Mutating a minibinder against an AraC-type ligand-binding domain

The binder covers a largely hydrophobic surface of β-strands, bordered by short helices and loops. This surface belongs to the target, a Streptosporangiales protein containing the ligand-binding domain of an AraC-type helix-turn-helix transcription regulator. All structures and outcomes here are computed, not measured, with each mutation judged by the quality of its predicted interface.

Target sequence: MSAGVSMARAADGRMTGMAVLIRTSDLPARNRHDAWRALVCDTLGPLDLRIDPDAPLRGEMELGQLGSVGVGRVRTSTPHSVHRTPGLIRRDNPDVYRVVLAVSGSPRISQDGRATQLRRDEFAIYDFTRPYELAYDGAVQLAVFSLPHDLLALPPGAMSELTALPITAETGAAALAAPLLPAPPGALPRRPGRRLDARPVREQRRSQVGVA

Starting binder: MSEKEEIERAIREAFSPVRSDLRAWFEVPIDFGGSEERIRRLIRGLARLLRAIARERRRRRSA

Predicted structure:
Amino acid sequence: MSAGVSMARAADGRMTGMAVLIRTSDLPARNRHDAWRALVCDTLGPLDLRIDPDAPLRGEMELGQLGSVGVGRVRTSTPHSVHRTPGLIRRDNPDVYRVVLAVSGSPRISQDGRATQLRRDEFAIYDFTRPYELAYDGAVQLAVFSLPHDLLALPPGAMSELTALPITAETGAAALAAPLLPAPPGALPRRPGRRLDARPVREQRRSQVGVA
Amino acid sequence: MSEKEEIERAIREAFSPVRSDLRAWFEVPIDFGGSEERIRRLIRGLARLLRAIARERRRRRSA
């Protein structure tokens, strides 16, 4: 039996990014926890998922691509502790950052000596190529984005200072989710009011981050 | 207004939120055919936001 829905349960109108939908209710009851772990690892990469074996496993995960950006949503009522370990990194190390957005619930993310408990509509970025922990003790609805490292074009070493920080800008959270929603009629900007391209907003290249 | 706040406003102006309640996002199909241009603008904005946060944190540590 291939892993999960074999990465592709496609239907007309959804084929631009392969959409994969995984529901625990579709997994055999006798090995549901192991099947879920395998499917999560097949779709998100090698991870150590720790789930209470005595708790009913309830959840679903939908994953797809928008160009080079992986996009997913996870809904579950079953607590998870997710670990990216040095051994798993040595086995298979996709070169991505991930963003986790708490649509509901309160997941905790830790990496690089920082940990934060995300509130509703907060997000954090983390680096899949280095050890981390993501955990939630109750029900969550999460959006997950996978971004190739080179897509963000950050200076060397900059990301290690930014991982596992809560980012609470409502506009940021809405902007992350907006590409996933149908566009309403006439909602697209007529003309962007600001340039957000490669040119920096500030001309000071060497502004030192100073105060702590 | 801080550099971080300026970037956040620019992102808001470029991407008027379609929905303010993100819970409803889980009740509609994901639009995997969404505009590549919107994704690129979002990624550039995110990168600028992250760089601004990094600069602010370095400034606070060097005082």
């Amino acid at each position: 039996m291939s892993a999960g829905v074999s990465m592709a349960r496609a239907a007309d109108g959804r084929m631009t990014g392969m959409a994969v939908l995984i529901r625990t209710s579709d997994l055999p009851a006798r090995n549901r926890h192991d099947a879920w772990r395998a499917l999560v690892c097949d779709t998100l990469g090698p991870l150590d998922l720790r789930i209470d074996p005595d708790a009913p496993l309830r959840g679903e995960m939908e994953l797809g691509q928008l160009g080079s950006v992986g996009v997913g949503r996870v809904r579950t009522s079953t607590p998870h502790s997710v670990h990216r370990t040095p051994g798993l990194i040595r086995r298979d190390n996709p070169d991505v950052y991930r963003v986790v957005l708490a649509v509901s619930g309160s997941p905790r993310i830790s990496q690089d000596g920082r940990a934060t408990q995300l509130r509703r509509d907060e997000f954090a970025i983390y680096d899949f190529t280095r050890p981390y922990e993501l955990a939630y003790d109750g029900a969550v609805q999460l959006a997950v984005f996978s971004l190739p490292h080179d897509l963000l074009a950050l200076p060397p070493g900059a990301m290690s200072e930014l991982t596992a920080l809560p980012i609470t800008a409502e506009t940021g959270a809405a902007a992350l989710a907006a590409p996933l929603l149908p566009a309403p009629p006439g909602a697209l900007p007529r003309r962007p009011g600001r340039r957000l391209d490669a040119r920096p907003v500030r001309e000071q290249r060497r502004s030192q981050v100073g105060v702590a | 207004m801080s550099e971080k706040e300026e970037i956040e406003r620019a992102i808001r102006e470029a991407f008027s939120p379609v929905r303010s309640d993100l819970r409803a996002w889980f009740e509609v199909p994901i639009d995997f055919g969404g505009s590549e241009e919107r994704i690129r603008r979002l990624i550039r904005g995110l990168a600028r936001l992250l760089r601004a946060i990094a600069r602010e944190r370095r400034r606070r540590r060097s005082a």

The binder has 63 residues, forming two helices joined by a loop. Initially, the end of helix 1 and the loop lie along the target strand carrying R73, while helix 2 runs across target L147, L152 and L162. Each variant is built on the current lead and compared with it.

1. R58->E/R59->V ranks lower than the starting design, which remains the lead. Both positions are near the end of helix 2, where R58 only grazes target E161 and R59 has no lasting partner. The variant cannot be placed reliably on the target. A glutamate near E161 could be repelled, and valine is a poor helix former, but neither effect is isolated.

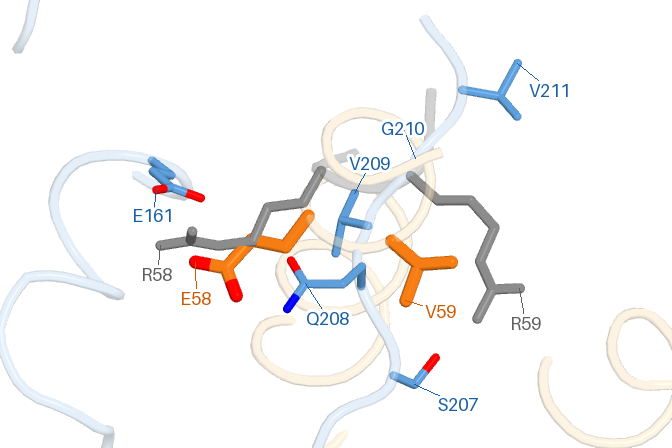
R58->E/R59->V laid onto the earlier pose near target E161 and S207 to V211, with old side chains in gray, new ones in orange and target residues in blue. These views use one predicted model apiece and draw its polar contacts as dashes; the description keeps to bonds found in a majority of the models.

2. With L50->W/R60->Y, computed binding is essentially unchanged, and neither mutation is kept. In mid-helix 2, L50 rests against target I125, L154 and L162. The tryptophan trades L154 for target V99, F123 and I167, while Y60 finds target L180 and L181 where the arginine had no regular contact. The binder shifts and seems able to accommodate the rings, but touching more hydrophobic surface brings no net gain.

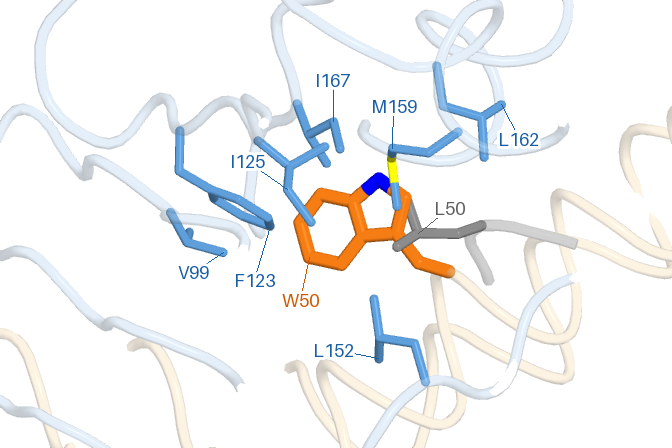
L50->W with target V99, F123, I125, L162 and I167.

3. I11->Q ranks higher and becomes the current lead. This helix 1 position is peripheral: the isoleucine skims target T171 and L196, and the glutamine skims target T168 and A169. As the binder resettles, its V18 and V28 reach target A174 and P182, and its S35 hydrogen-bonds to the backbone of target P179. An amide may suit this loop edge better than a hydrocarbon, although its own faint contacts hardly explain the gain.

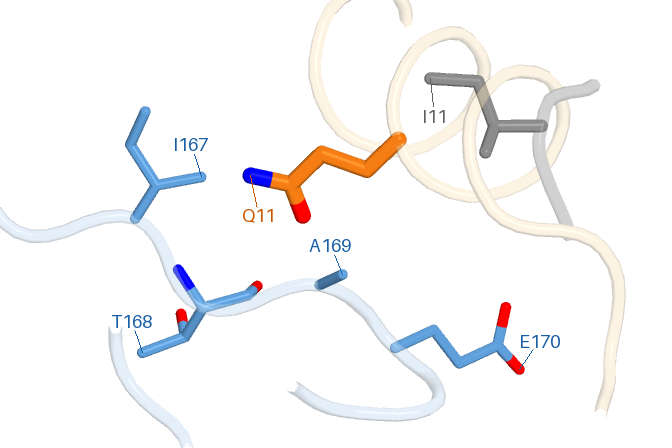
I11->Q beside target I167 to E170, with the old binder laid onto the new pose.

4. Predicted affinity falls with F15->D/E37->L/I43->L, and the variant is dropped. In the lead, F15 of helix 1 nestles among target F123, A169, A175 and L176 and makes a backbone hydrogen bond with target T171. On helix 2, I43 touches target L147 and L151, while E37 is free. No dependable pose emerges for the variant. Putting a charge in place of the ring is the likeliest cause, though the other mutations may contribute.

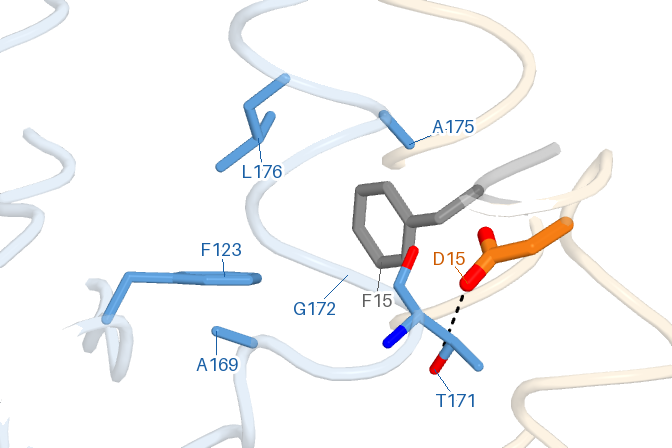
F15->D with target F123, A169, T171, A175 and L176.

5. D21->A/L22->V is computed to be unfavorable and is discarded. Of these helix 1 neighbors, D21 has no consistent partner, whereas L22 lies against target V103, A173 and A174. The docking again becomes uncertain. Valine is shorter than leucine and less comfortable in a helix, so it may fill the site poorly, but an effect of losing the aspartate cannot be excluded.

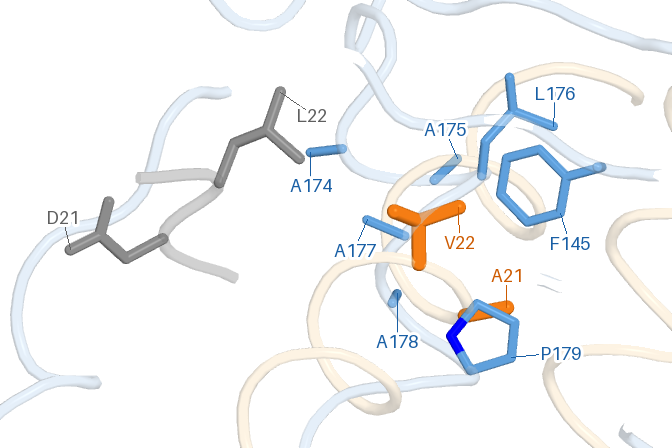
D21->A/L22->V laid onto the earlier pose, near target F145 and A174 to P179.

6. Computed binding goes up with F15->Y, which is carried forward. The ring stays against target F123 and A169, exchanges its other partners for target I167 and T168, and hydrogen-bonds to the backbone of target D121, presumably through the new hydroxyl. The whole binder adjusts, bringing its V18 onto target F123 and its L22 onto target V99 and L101, while its V28 and I30 release target P182 and L180. Tyrosine plausibly suits a site that is hydrophobic with a polar rim, and the reseating of helix 1 may matter as much as the bond.

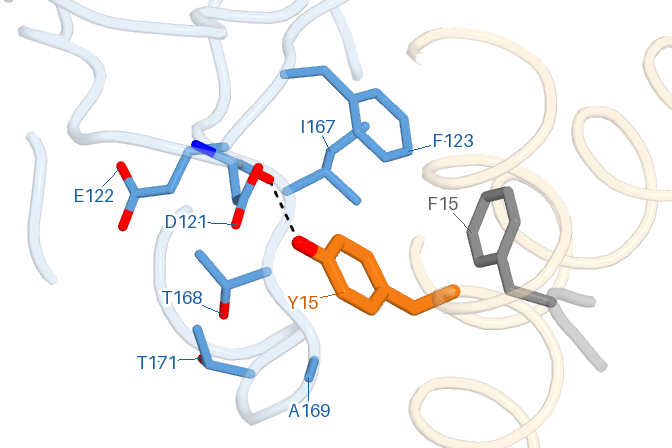
F15->Y with target D121, F123, I167, T168 and A169.

7. R44->E ranks lower, so the arginine stays. Neither side chain at this helix 2 position engages the target persistently. The binder moves, its S35 meeting target L66 and its R60 leaving target L176. These contacts do not explain the loss; reversing the charge may affect the helix itself or longer-range electrostatics.

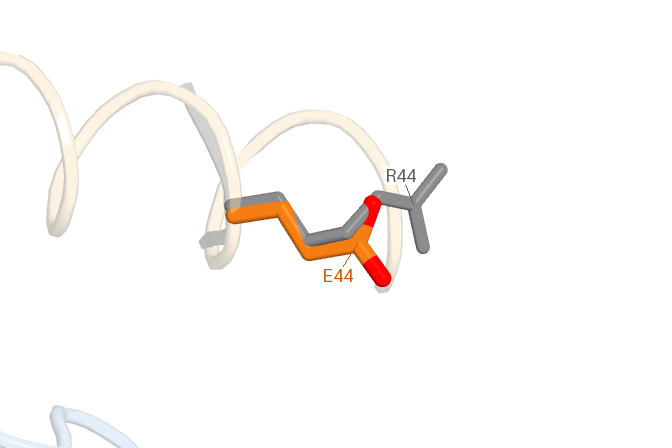
R44->E with the old binder laid onto the new pose, and no target residue near enough to draw.

8. For F32->D/R44->E/L46->F, predicted affinity falls sharply, and the current lead stands. F32, in the binder's loop, covers a patch including target G64, L66 and V71, which the aspartate abandons. E44 again touches nothing consistently. On helix 2, L46 contacts target L152, whereas F46 reaches in among target V99, F123, I125, L147 and I167. The binder is displaced, losing the hydrogen bonds from its Y15 and R51 to the target backbone and the contact between its L42 and target F145. R44->E is already unfavorable alone, and the larger ring may wedge the helices out of position, but this variant cannot apportion the blame.

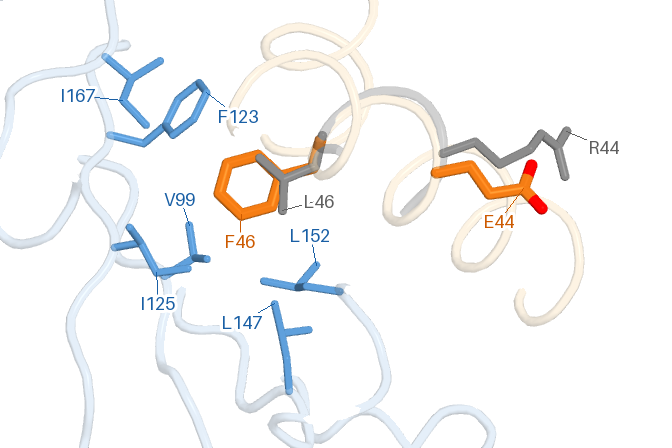
L46->F and R44->E with target V99, F123, I125, L147 and I167, the old binder laid onto the new pose.

9. E56->Y leaves the ranking about level and is not adopted. The glutamate, late in helix 2, has no stable partner, while the tyrosine lies over target A174, A175 and A178. Target L176 gains binder A14 and A52 as neighbors but loses binder R60. Covering these small side chains seems to add little, or the rearrangement offsets it.

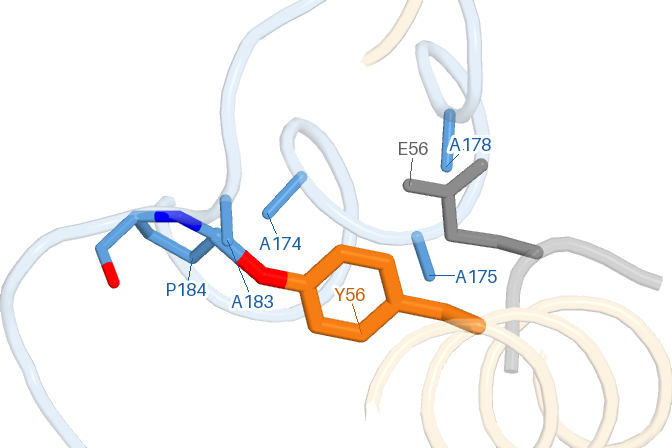
E56->Y with target A174, A175 and A178.

10. R19->K/W25->F/A54->Y is computed to be favorable, and all three mutations join the lead. On helix 1, K19 stays beside target D121 without the arginine's salt bridge, and F25 keeps the tryptophan's contact with target V71 while adding target F145. On helix 2, A54 touches only target L162, but Y54 extends to target P155 and A158 as well. Binder V28 loses its backbone hydrogen bond to target R73. Better aromatic packing probably outweighs the polar losses, since rings sit well against proline and phenylalanine, though no single mutation can be credited.

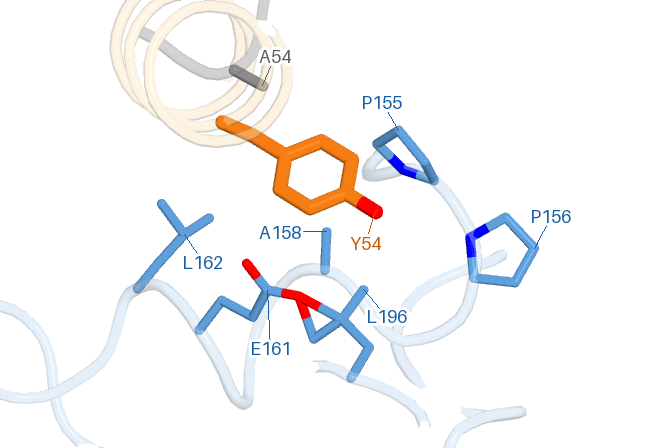
A54->Y with target P155, A158 and L162.

11. Predicted affinity holds steady with A47->D, and the alanine is retained. A47 on helix 2 only brushes target L152 to L154, whereas the aspartate hydrogen-bonds to the backbone of target A153. Binder V28 recovers its bond to target R73, but binder I43 and L46 lose target L147 and L152. The polar gains and hydrophobic losses appear to cancel.

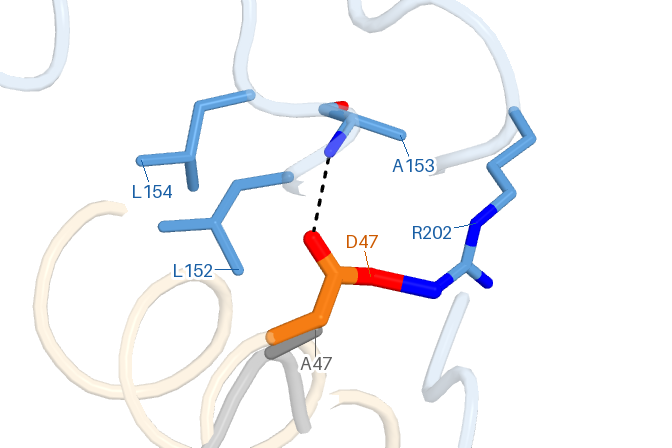
A47->D with target L152, A153 and L154, the old binder laid onto the new pose.

12. L22->D/R44->Y ranks far lower and is set aside. In the current lead, L22 is tucked among target V99, L101, F123 and F145. The aspartate holds none of them, position 44 remains out of contact, and the binder docks differently. The cost of burying a carboxylate in that hydrophobic pocket is the natural explanation, although Y44 may share responsibility.

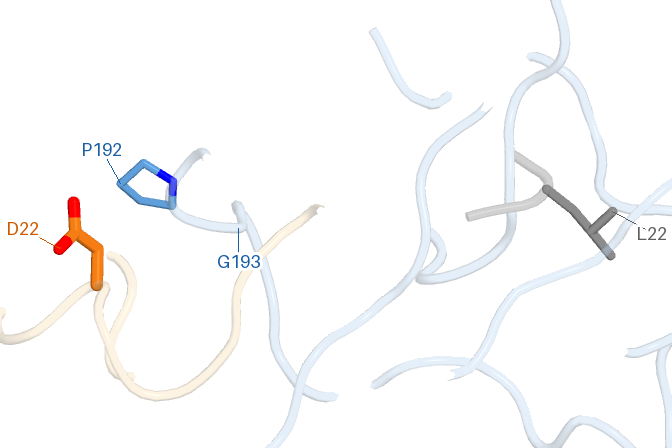
L22->D near target P192 and G193, with the old binder laid onto the new pose.

13. With F32->D/R57->F, predicted affinity rises, giving a new lead. Loop residue F32 by now touches only target L66, and the aspartate gives that up. On helix 2, R57 contacts target L165 and hydrogen-bonds to the backbone of target E161, but sits near the like charges of target R114 and R195. F57 instead lies against target L162, L165 and G172, plausibly relieving repulsion while improving packing. In the adjusted pose, binder Q11 hydrogen-bonds to the backbone of target T168 and A169. Binder Y15 loses target I167 and its bond to target D121, and binder L22 loses target L101. The two mutations cannot be separated, but D32 is evidently tolerable here, so it need not be the culprit in variant 8.

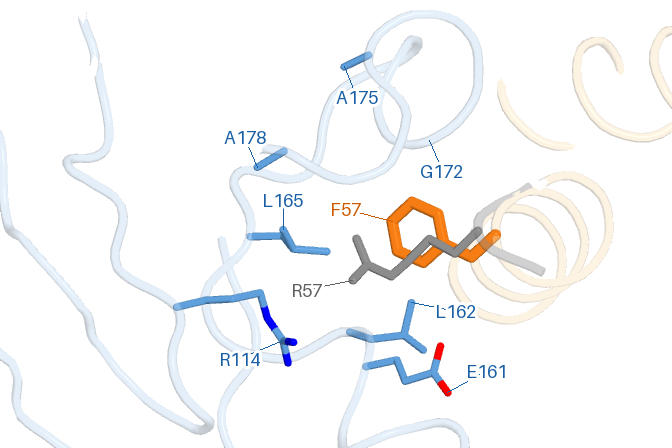
R57->F with target R114, E161, L162, L165 and G172.

14. Computed binding goes down with L46->F alone, and the leucine is kept. The ring leaves target L152 for target V99 and F123, while farther along helix 2, E56 and R60 lose target G172 and L176. As in variant 8, the bulkier residue finds hydrophobic partners but seems to disturb the seating of the helix.

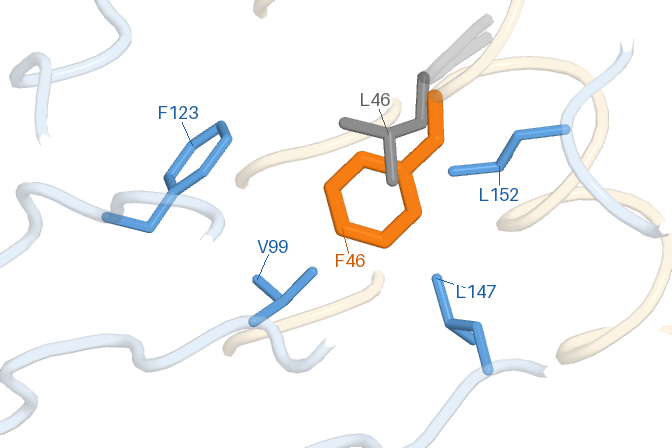
L46->F with target V99, F123, L147 and L152.

15. I39->L makes no appreciable difference to computed binding, and the lead is unchanged. Early in helix 2, either isomer lies against target L66 and V69. Elsewhere, binder Q11 gains target E170 and binder R60 loses target L176. This patch appears indifferent to where the side chain branches.

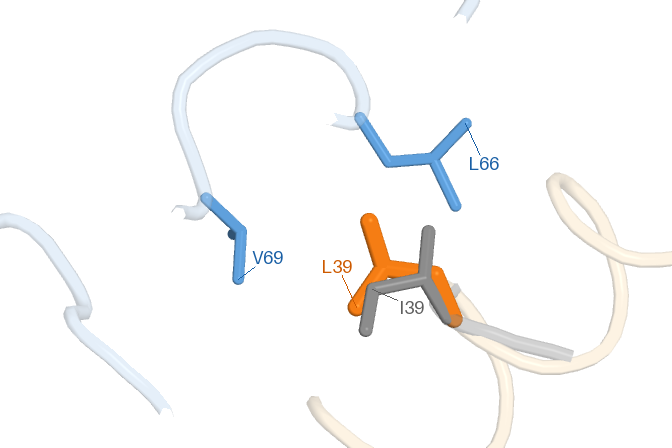
I39->L with target L66 and V69, the old binder laid onto the new pose.

16. L22->K sends predicted affinity steeply down and is not kept. The leucine's contacts with target V99, F123 and F145 vanish, the lysine finds no lasting replacement, and the binder takes up another pose. This single mutation isolates position 22, and together with variant 12 it suggests that the pocket rejects charge of either sign.

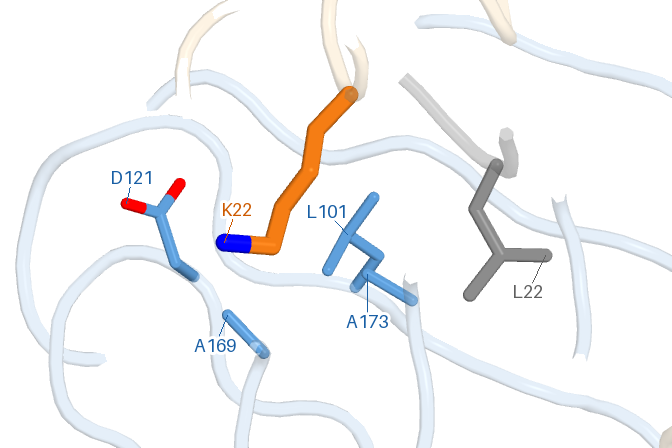
L22->K near target L101, D121, A169 and A173, with the old binder laid onto the new pose.

The best design overall is variant 13, which carries I11->Q/F15->Y/R19->K/W25->F/F32->D/A54->Y/R57->F. It ranks far above the start, and its interface is predicted with confidence.

Final binder: MSEKEEIERAQREAYSPVKSDLRAFFEVPIDDGGSEERIRRLIRGLARLLRAIYREFRRRRSA

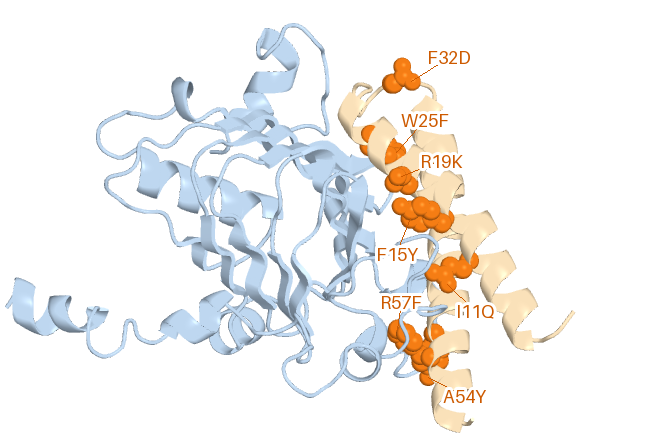
The final complex, with the target in pale blue, the binder in pale orange and side chains that differ from the start as orange spheres.

The predictions favor a hydrophobic center built around binder L22, facing target V99, F123 and F145. Nearby, they favor tyrosine at binder position 15, against target F123, and glutamine at 11, whose amide can bond to the backbone of the target loop around T168. Binder F25 and F26 cover the strands and make backbone hydrogen bonds with target R73, although F26 is never varied.

Along helix 2, the modelled interface uses aliphatic side chains at binder positions 39, 43, 46 and 50, with leucine preferred to phenylalanine at 46 and apparently room for tryptophan at 50. The highest-ranking design puts aromatic rings at 54 and 57, over target P155, L162 and L165, though each arrives with other mutations.

The predictions argue most strongly against charge at binder position 22. They also disfavor glutamate at 44 and, less conclusively, valine at 22, aspartate at 15 and the R58->E/R59->V pair. Extra contacts, such as those of Y56 or D47, do not in themselves raise predicted affinity.